# Nanobody swaps at the surface of a rhodanese domain

The target is a rhodanese domain-containing protein from an alga of the Closterium peracerosum-strigosum-littorale complex. The site spans an early helix, neighbouring strands and adjoining loops. All structures and binding changes here are computed, not measured.

Target: MASFATVPPSEAKTLLEASHTFLDVRTEEEFAKSHVAGAVNVAVMTGDPHKGASEKRSDFLDIVKSKFKPDTPLVVSCGAGRRAAVAATDLVEAGFTKVVSLEGGLKAWKGEGYALVE

Starting nanobody: QVQLQESGGGLVQAGGSLRLSCAASGTIFRYNLFGWYRQAPGKEREFVATIYSNGKASYADSVKGRFTISRDNAKNTVYLQMNSLKPEDTAVYYCAVLDFSNGARRYWGQGTQVTVSS

Computed backbone of the complex, before any changes:
Amino acid sequence: MASFATVPPSEAKTLLEASHTFLDVRTEEEFAKSHVAGAVNVAVMTGDPHKGASEKRSDFLDIVKSKFKPDTPLVVSCGAGRRAAVAATDLVEAGFTKVVSLEGGLKAWKGEGYALVE
Amino acid sequence: QVQLQESGGGLVQAGGSLRLSCAASGTIFRYNLFGWYRQAPGKEREFVATIYSNGKASYADSVKGRFTISRDNAKNTVYLQMNSLKPEDTAVYYCAVLDFSNGARRYWGQGTQVTVSS
């Protein structure tokens, strides 16, 4: 019974300013072009699913566990939300207890006019 | 099991003020995010304001400067002070909490009607 909440950009913004770290699960190439300031990037897939064959990375959890404790509060995001749901599911099943996913991903974040950096 | 009870709604003339309260019953973990949301007839529910357990708050642009969210952690109660009310503020106002006890869980109140007459 793995569960995480999905939060709109407005709730995510409050959480990030208060307590949470942004975990960006897009590819390194996507992250390098633009991202939320202070976000940590750990790709959950081997590539962007929209640009070719892509598989879930077997080392995703090992990398995240090397950076964060299970009780570290995380906002998980990708471009539109699909990869973030995969990542958040893995994290809660692995014992992370304070995981939320950004509803609509960075597309929704941009739609609210919230800042991105390069 | 967390239950939320809104109060303080009613009919007020444009330019007036109302204070909404939302009291949580049951056990809430010390890390949580309260929010106020509203839904006008024929419209989707929209974000109004959020406040994290440490007091960090965010507001929708349409209410900034007029509405203030606050909380009393000892009472597990959140407030929405609504000043300079406009007819377009007319809506059912819902309280919600995202509680981080054993993962992120969201609870909603039943709503309280606010009607602003011109």

Numbering is sequential along each chain, not by an antibody scheme. Initially, binder L33, Y37, F47, T50, Y52, K56 and S58 line the target helix around S10 to A18, while CDR3 reaches the strands at target A5 and V100. Each trial swaps binder residues in the working design, the best so far.

## 1. A104S

The A104S variant is predicted to associate about as readily as the working design. In CDR3, alanine packs against target A5, whereas serine hydrogen-bonds to the backbone of target S3, A5 and V99. These bonds bring no clear gain, and the swap is not kept.

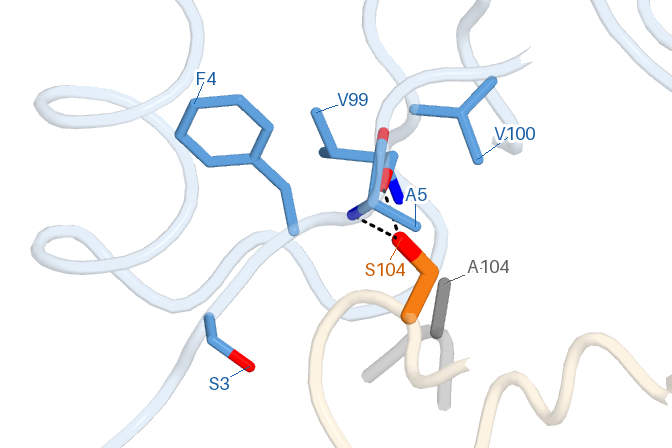
A104S near target S3, A5 and V99, with the old side chain gray, the new one orange and target residues blue. The close-ups each come from a single predicted structure, whose polar contacts are dashed; some don't hold up in repeat predictions, and the text doesn't count them.

## 2. L33F

Predicted binding strength for L33F is lower. Both side chains at this CDR1 position pack against target E11, T14 and L15, but binder S58 loses its hydrogen bond to target T14. The larger ring may disturb the fit along the helix, and leucine stays.

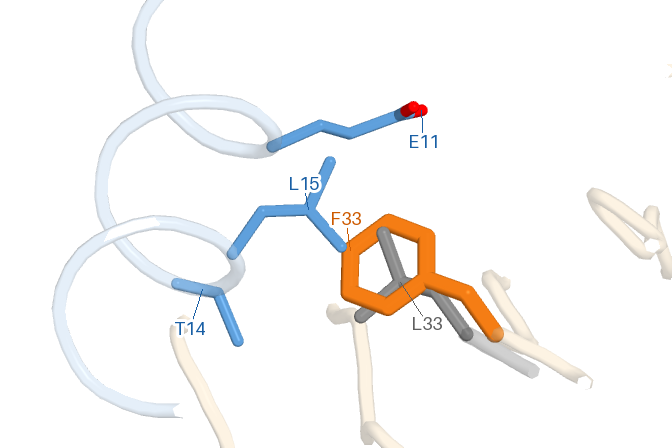
L33F beside target E11, T14 and L15.

## 3. Y31R

With Y31R, modelled binding deteriorates sharply. The CDR1 tyrosine only grazes target K98, and the variant has no reliable pose. Repulsion between arginine and that lysine is a plausible cause.

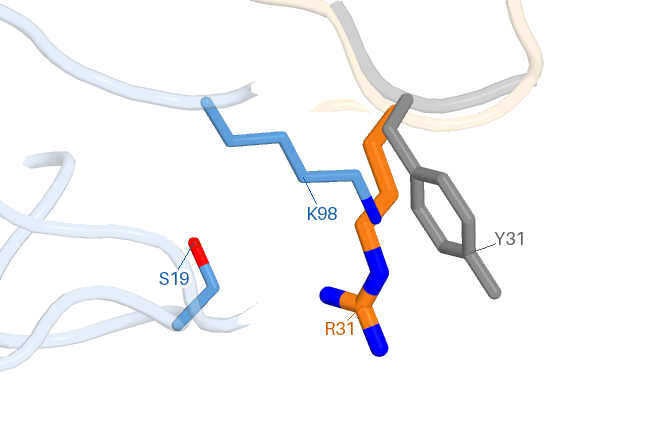
Y31R overlaid on the earlier pose, near target S19 and K98.

## 4. L33V/G103R/A104I

For L33V/G103R/A104I, predicted binding is much lower, and the complex is uncertain. The swaps shorten the leucine on the helix and add bulk in CDR3, where G103 skims target T97 and A104 meets target A5. Crowding is possible, but no swap is isolated.

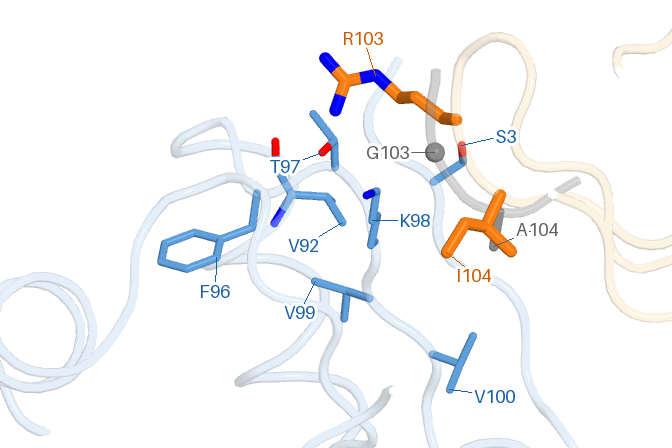
A104I and G103R overlaid on the earlier pose, near target S3, T97 and V99.

## 5. L33G/F100Q/G103R

Carrying L33G/F100Q/G103R, the binder is expected to bind far less readily, with no dependable placement. Binder F100 normally packs against target L15, H20, K98 and V100. Losing both this ring and the leucine probably strips away nonpolar contact, although the arginine may also contribute.

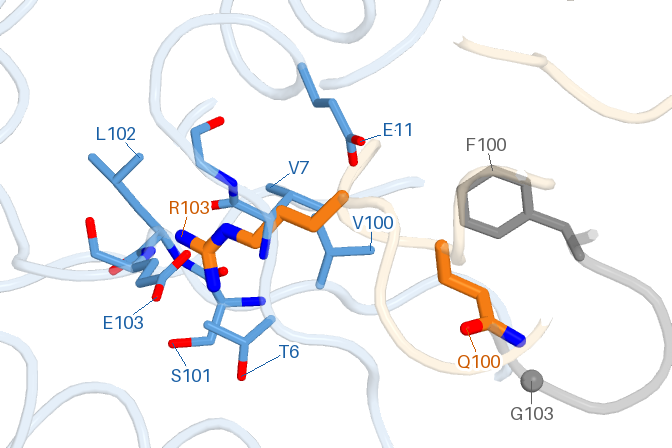
F100Q and G103R overlaid on the earlier pose, near target V7, E11 and V100.

## 6. Y31E

The Y31E variant is predicted to associate more readily. Glutamate replaces the tyrosine's glancing contact with a salt bridge to target K98. Together with the arginine result, this suggests that the lysine favors an opposite charge here. Y31E joins the working design.

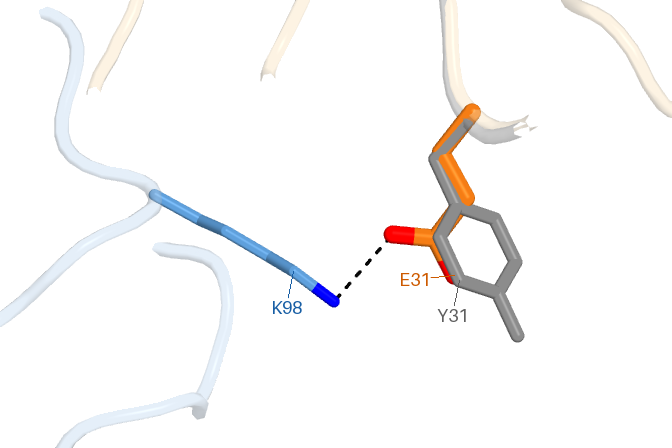
Y31E beside target K98.

## 7. Y52P/S58A/F100A

Computed binding strength for Y52P/S58A/F100A is far lower. The swaps remove the CDR2 tyrosine lying against target L15, A18 and S19, the hydroxyl bonded to target T14, and the CDR3 phenylalanine ring. No trustworthy pose emerges, and these losses cannot be weighed separately.

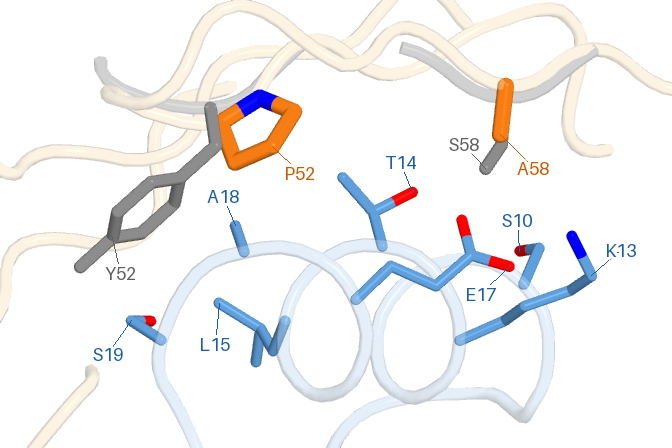
Y52P and S58A overlaid on the earlier pose, near target T14, A18 and S19.

## 8. L33V/T50S/F100S

With L33V/T50S/F100S, predicted binding falls steeply and the pose is unresolved. Serine could in principle preserve the hydrogen bond from binder T50 to target T14. Reduced packing around target L15 seems a likelier cause, since binder L33 and F100 both cover it.

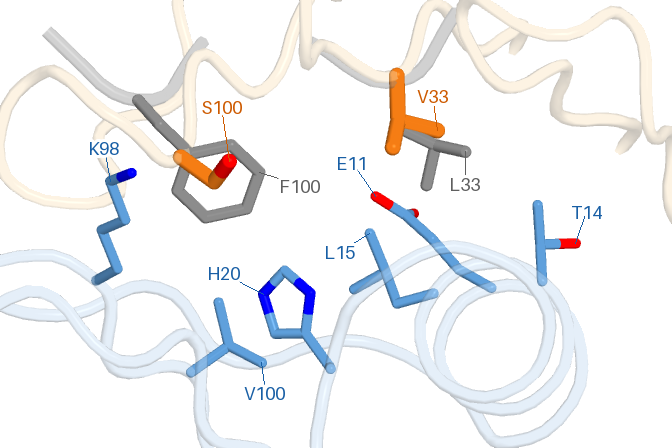
F100S and L33V near target T14, L15, H20 and V100.

## 9. S58G/S101G/A104S

For S58G/S101G/A104S, modelled binding is higher, and all three swaps are carried forward. Binder G101 forms a backbone hydrogen bond with target T97, where serine had no steady contact. Binder S104 bonds to the backbone of target S3, A5 and V99. Meanwhile, target T14 loses its hydrogen bonds to binder positions 50 and 58 and its packing with binder L33.

Glycine's flexibility may let CDR3 settle against the target backbone. A104S alone made little difference earlier, so the gain belongs to the combination.

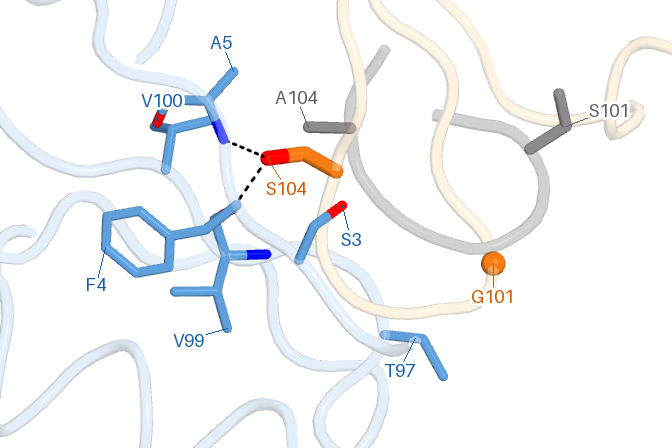
A104S and S101G near target S3, A5, T97 and V99.

## 10. K56R

Carrying K56R, the binder is predicted to bind much less readily. Arginine keeps the CDR2 lysine's packing on target A18 and adds a hydrogen bond to its backbone. Farther away, binder S104 gains a bond to target T97, but G101 and G103 lose theirs, and binder E31 no longer packs on target K98. A shifted pose may be responsible, as the local contacts do not explain the drop.

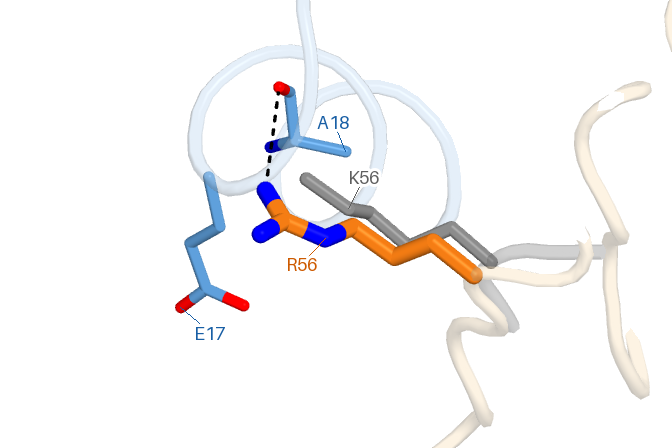
K56R beside target E17 and A18.

## 11. L33R/G103N/R106S

The L33R/G103N/R106S variant is expected to associate far less readily, and its position is uncertain. It puts a charge near target L15 and replaces a glycine whose backbone bonds to target F96 and T97. It also removes the CDR3 arginine that pairs with target E11 and bonds to the target T6 backbone. Any of these could be costly.

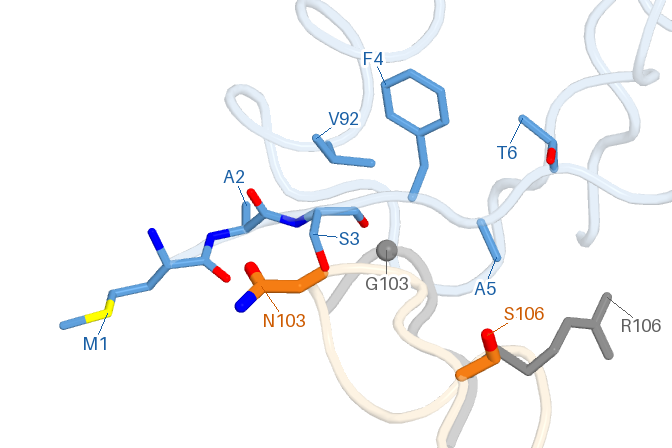
G103N and R106S overlaid on the earlier pose, near target F4, A5 and T6.

## 12. L33V/N102R

Predicted binding strength for L33V/N102R is about level with the working design, which stays unchanged. Valine, like leucine in this design, only brushes target L15. Binder R102 retains packing on target A2 and adds a backbone bond with target S3. Binder Y52 gains a bond to the target L15 backbone, while R106 loses its bond to target T6, so the changes may cancel.

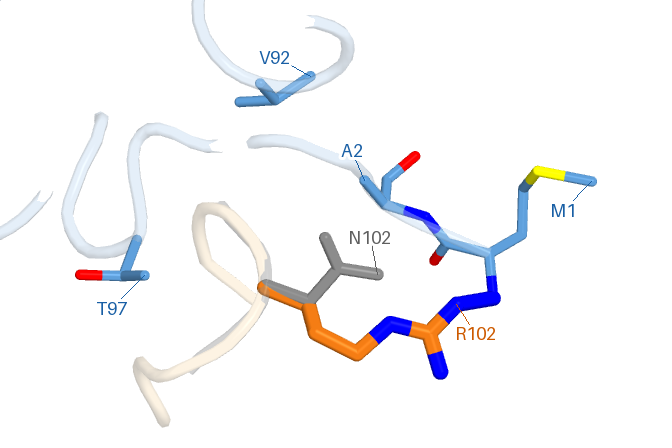
N102R near target M1, A2 and T97.

## 13. Y59Q/L98Y

With Y59Q/L98Y, computed binding deteriorates greatly, leaving no credible pose. Binder Y59 has only marginal contact with target T14, while binder L98 packs against target V100. Tyrosine may be too large for the latter spot, though neither swap is tested alone.

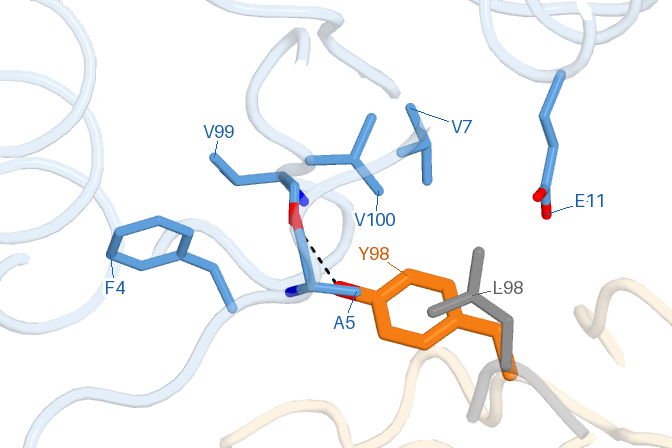
L98Y near target V7, E11 and V100.

## 14. F100Y/G101D

For F100Y/G101D, predicted binding is lower. The phenylalanine here packs only on target K98, whereas tyrosine also reaches target V100 and H20, hydrogen-bonding to the histidine. However, binder D101 loses glycine's backbone bond with target T97. Binder G103 also releases that threonine, and S104 trades bonds with target S3 for one with T97. Disrupted backbone pairing may outweigh the richer ring contacts.

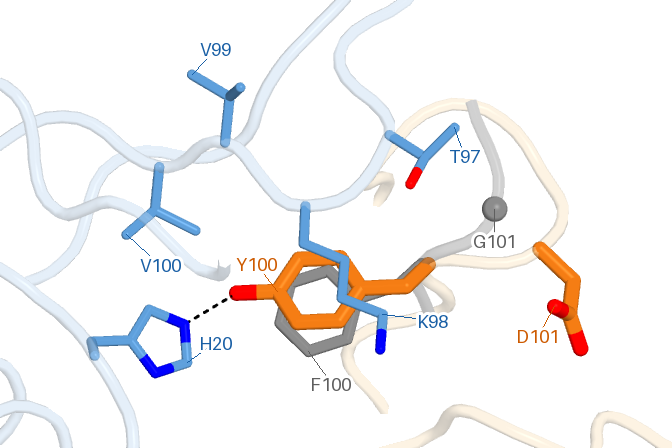
F100Y and G101D near target H20, T97, K98 and V100.

## 15. Y52A/A57T

Carrying Y52A/A57T, the binder is predicted to bind more readily, and both CDR2 swaps are kept. Alanine gives up the tyrosine's packing on target L15 and A18, and threonine makes a new, faint contact with target T14. Binder T50 now packs on target E11, and N54 on target A18. Binder E31 loses packing on target K98, and G101 its bond with target T97. Removing the ring may let CDR2 reseat on the helix, but the swaps are not separated.

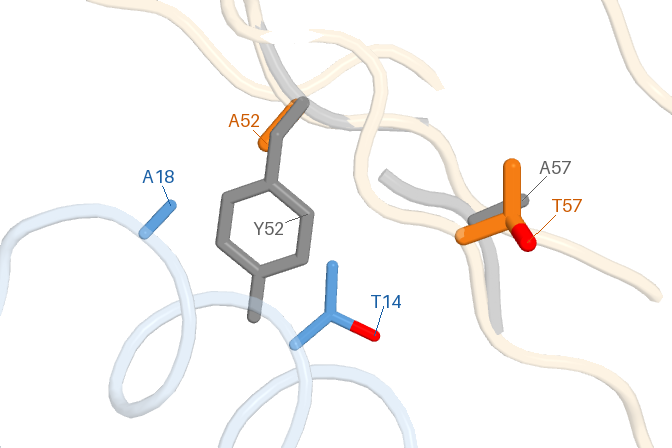
Y52A and A57T near target T14 and A18, with the old binder overlaid on the new pose.

## 16. L33W/R106F

The L33W/R106F variant is predicted to associate much less readily, without a well-defined pose. Tryptophan may crowd target E11 and L15, where leucine packs, echoing the phenylalanine result. Binder F106 can supply neither arginine's salt bridge with target E11 nor its bond to target T6.

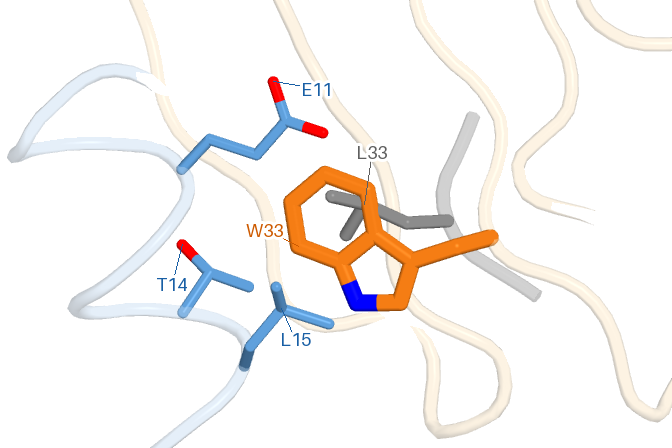
L33W beside target E11, T14 and L15.

## 17. F100D/S104A/R106K

Modelled binding strength for F100D/S104A/R106K is far lower, and the arrangement is uncertain. Aspartate brings charge to the patch around target L15 and V100, and alanine lacks the hydroxyl that bonds to target T97 and V99. Lysine stays positive but may not reproduce arginine's geometry. Their individual effects are unknown.

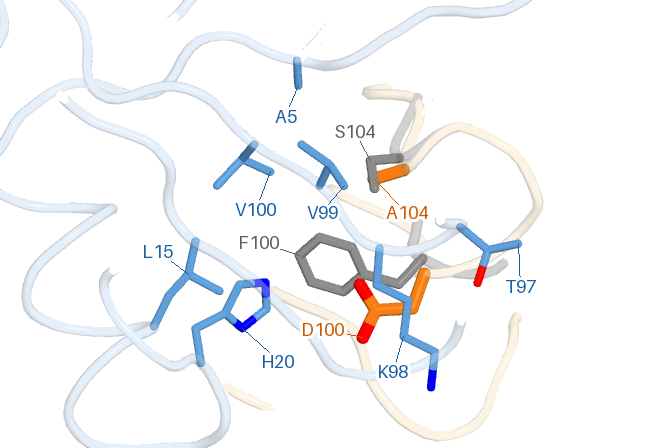
S104A and F100D near target L15, H20, V99 and V100.

## 18. S104A/R106G

With S104A/R106G, predicted binding drops sharply. Alanine makes only light contacts in place of serine's bonds to target T97 and V99. Glycine has no stable contact where arginine held target T6 and E11. Since alanine and serine at 104 performed alike in an earlier background, arginine is probably the greater loss.

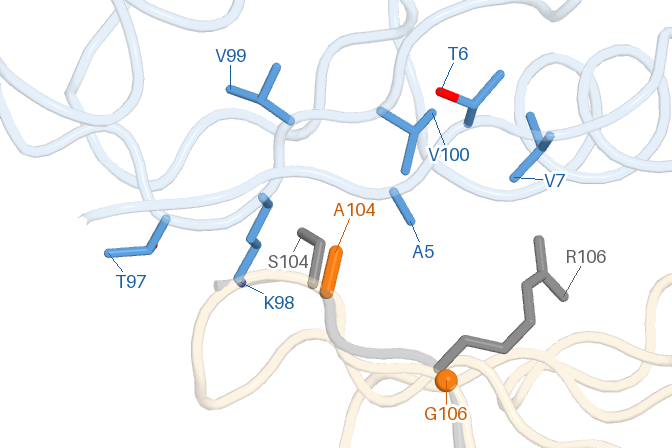
S104A and R106G near target T6, T97 and V99.

## What the predictions favor

The best design comes from trial 15 and carries Y31E/Y52A/A57T/S58G/S101G/A104S. It is predicted to bind far better than the start, with a confidently modelled interface.

Final nanobody: QVQLQESGGGLVQAGGSLRLSCAASGTIFRENLFGWYRQAPGKEREFVATIASNGKTGYADSVKGRFTISRDNAKNTVYLQMNSLKPEDTAVYYCAVLDFGNGSRRYWGQGTQVTVSS

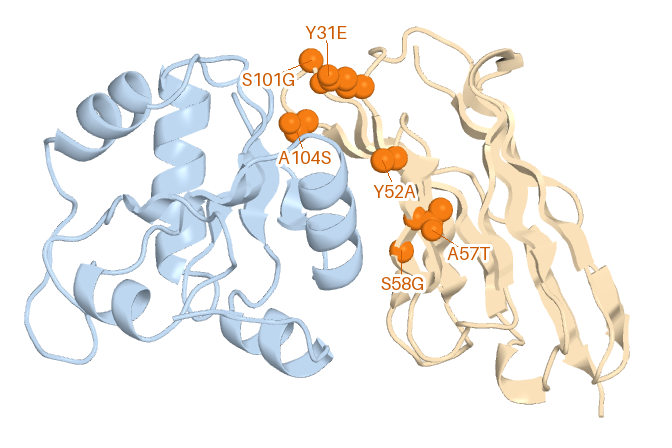
The final complex, with the target pale blue, the binder pale orange and changed side chains as orange spheres.

The predictions favor complementary charges: glutamate at binder 31 for target K98, and arginine at binder 106 for target E11, which binder Y37 also hydrogen-bonds. Between these charges, they favor a medium aliphatic residue at binder 33 and an aromatic ring at binder 100, covering target L15, H20 and V100. Binder F47 and T50 pack along the helix.

Small residues appear to suit binder 52, 58, 101 and 104, with serine at 104 reaching the target backbone. That evidence comes from combined swaps, as does the case for binder R106 and F100.

The predictions argue against arginine at binder 31 or 56 and aromatic bulk at 33. More tentatively, they discourage enlarging binder L98 or G103, replacing R106, or putting small or polar residues in place of the F100 ring.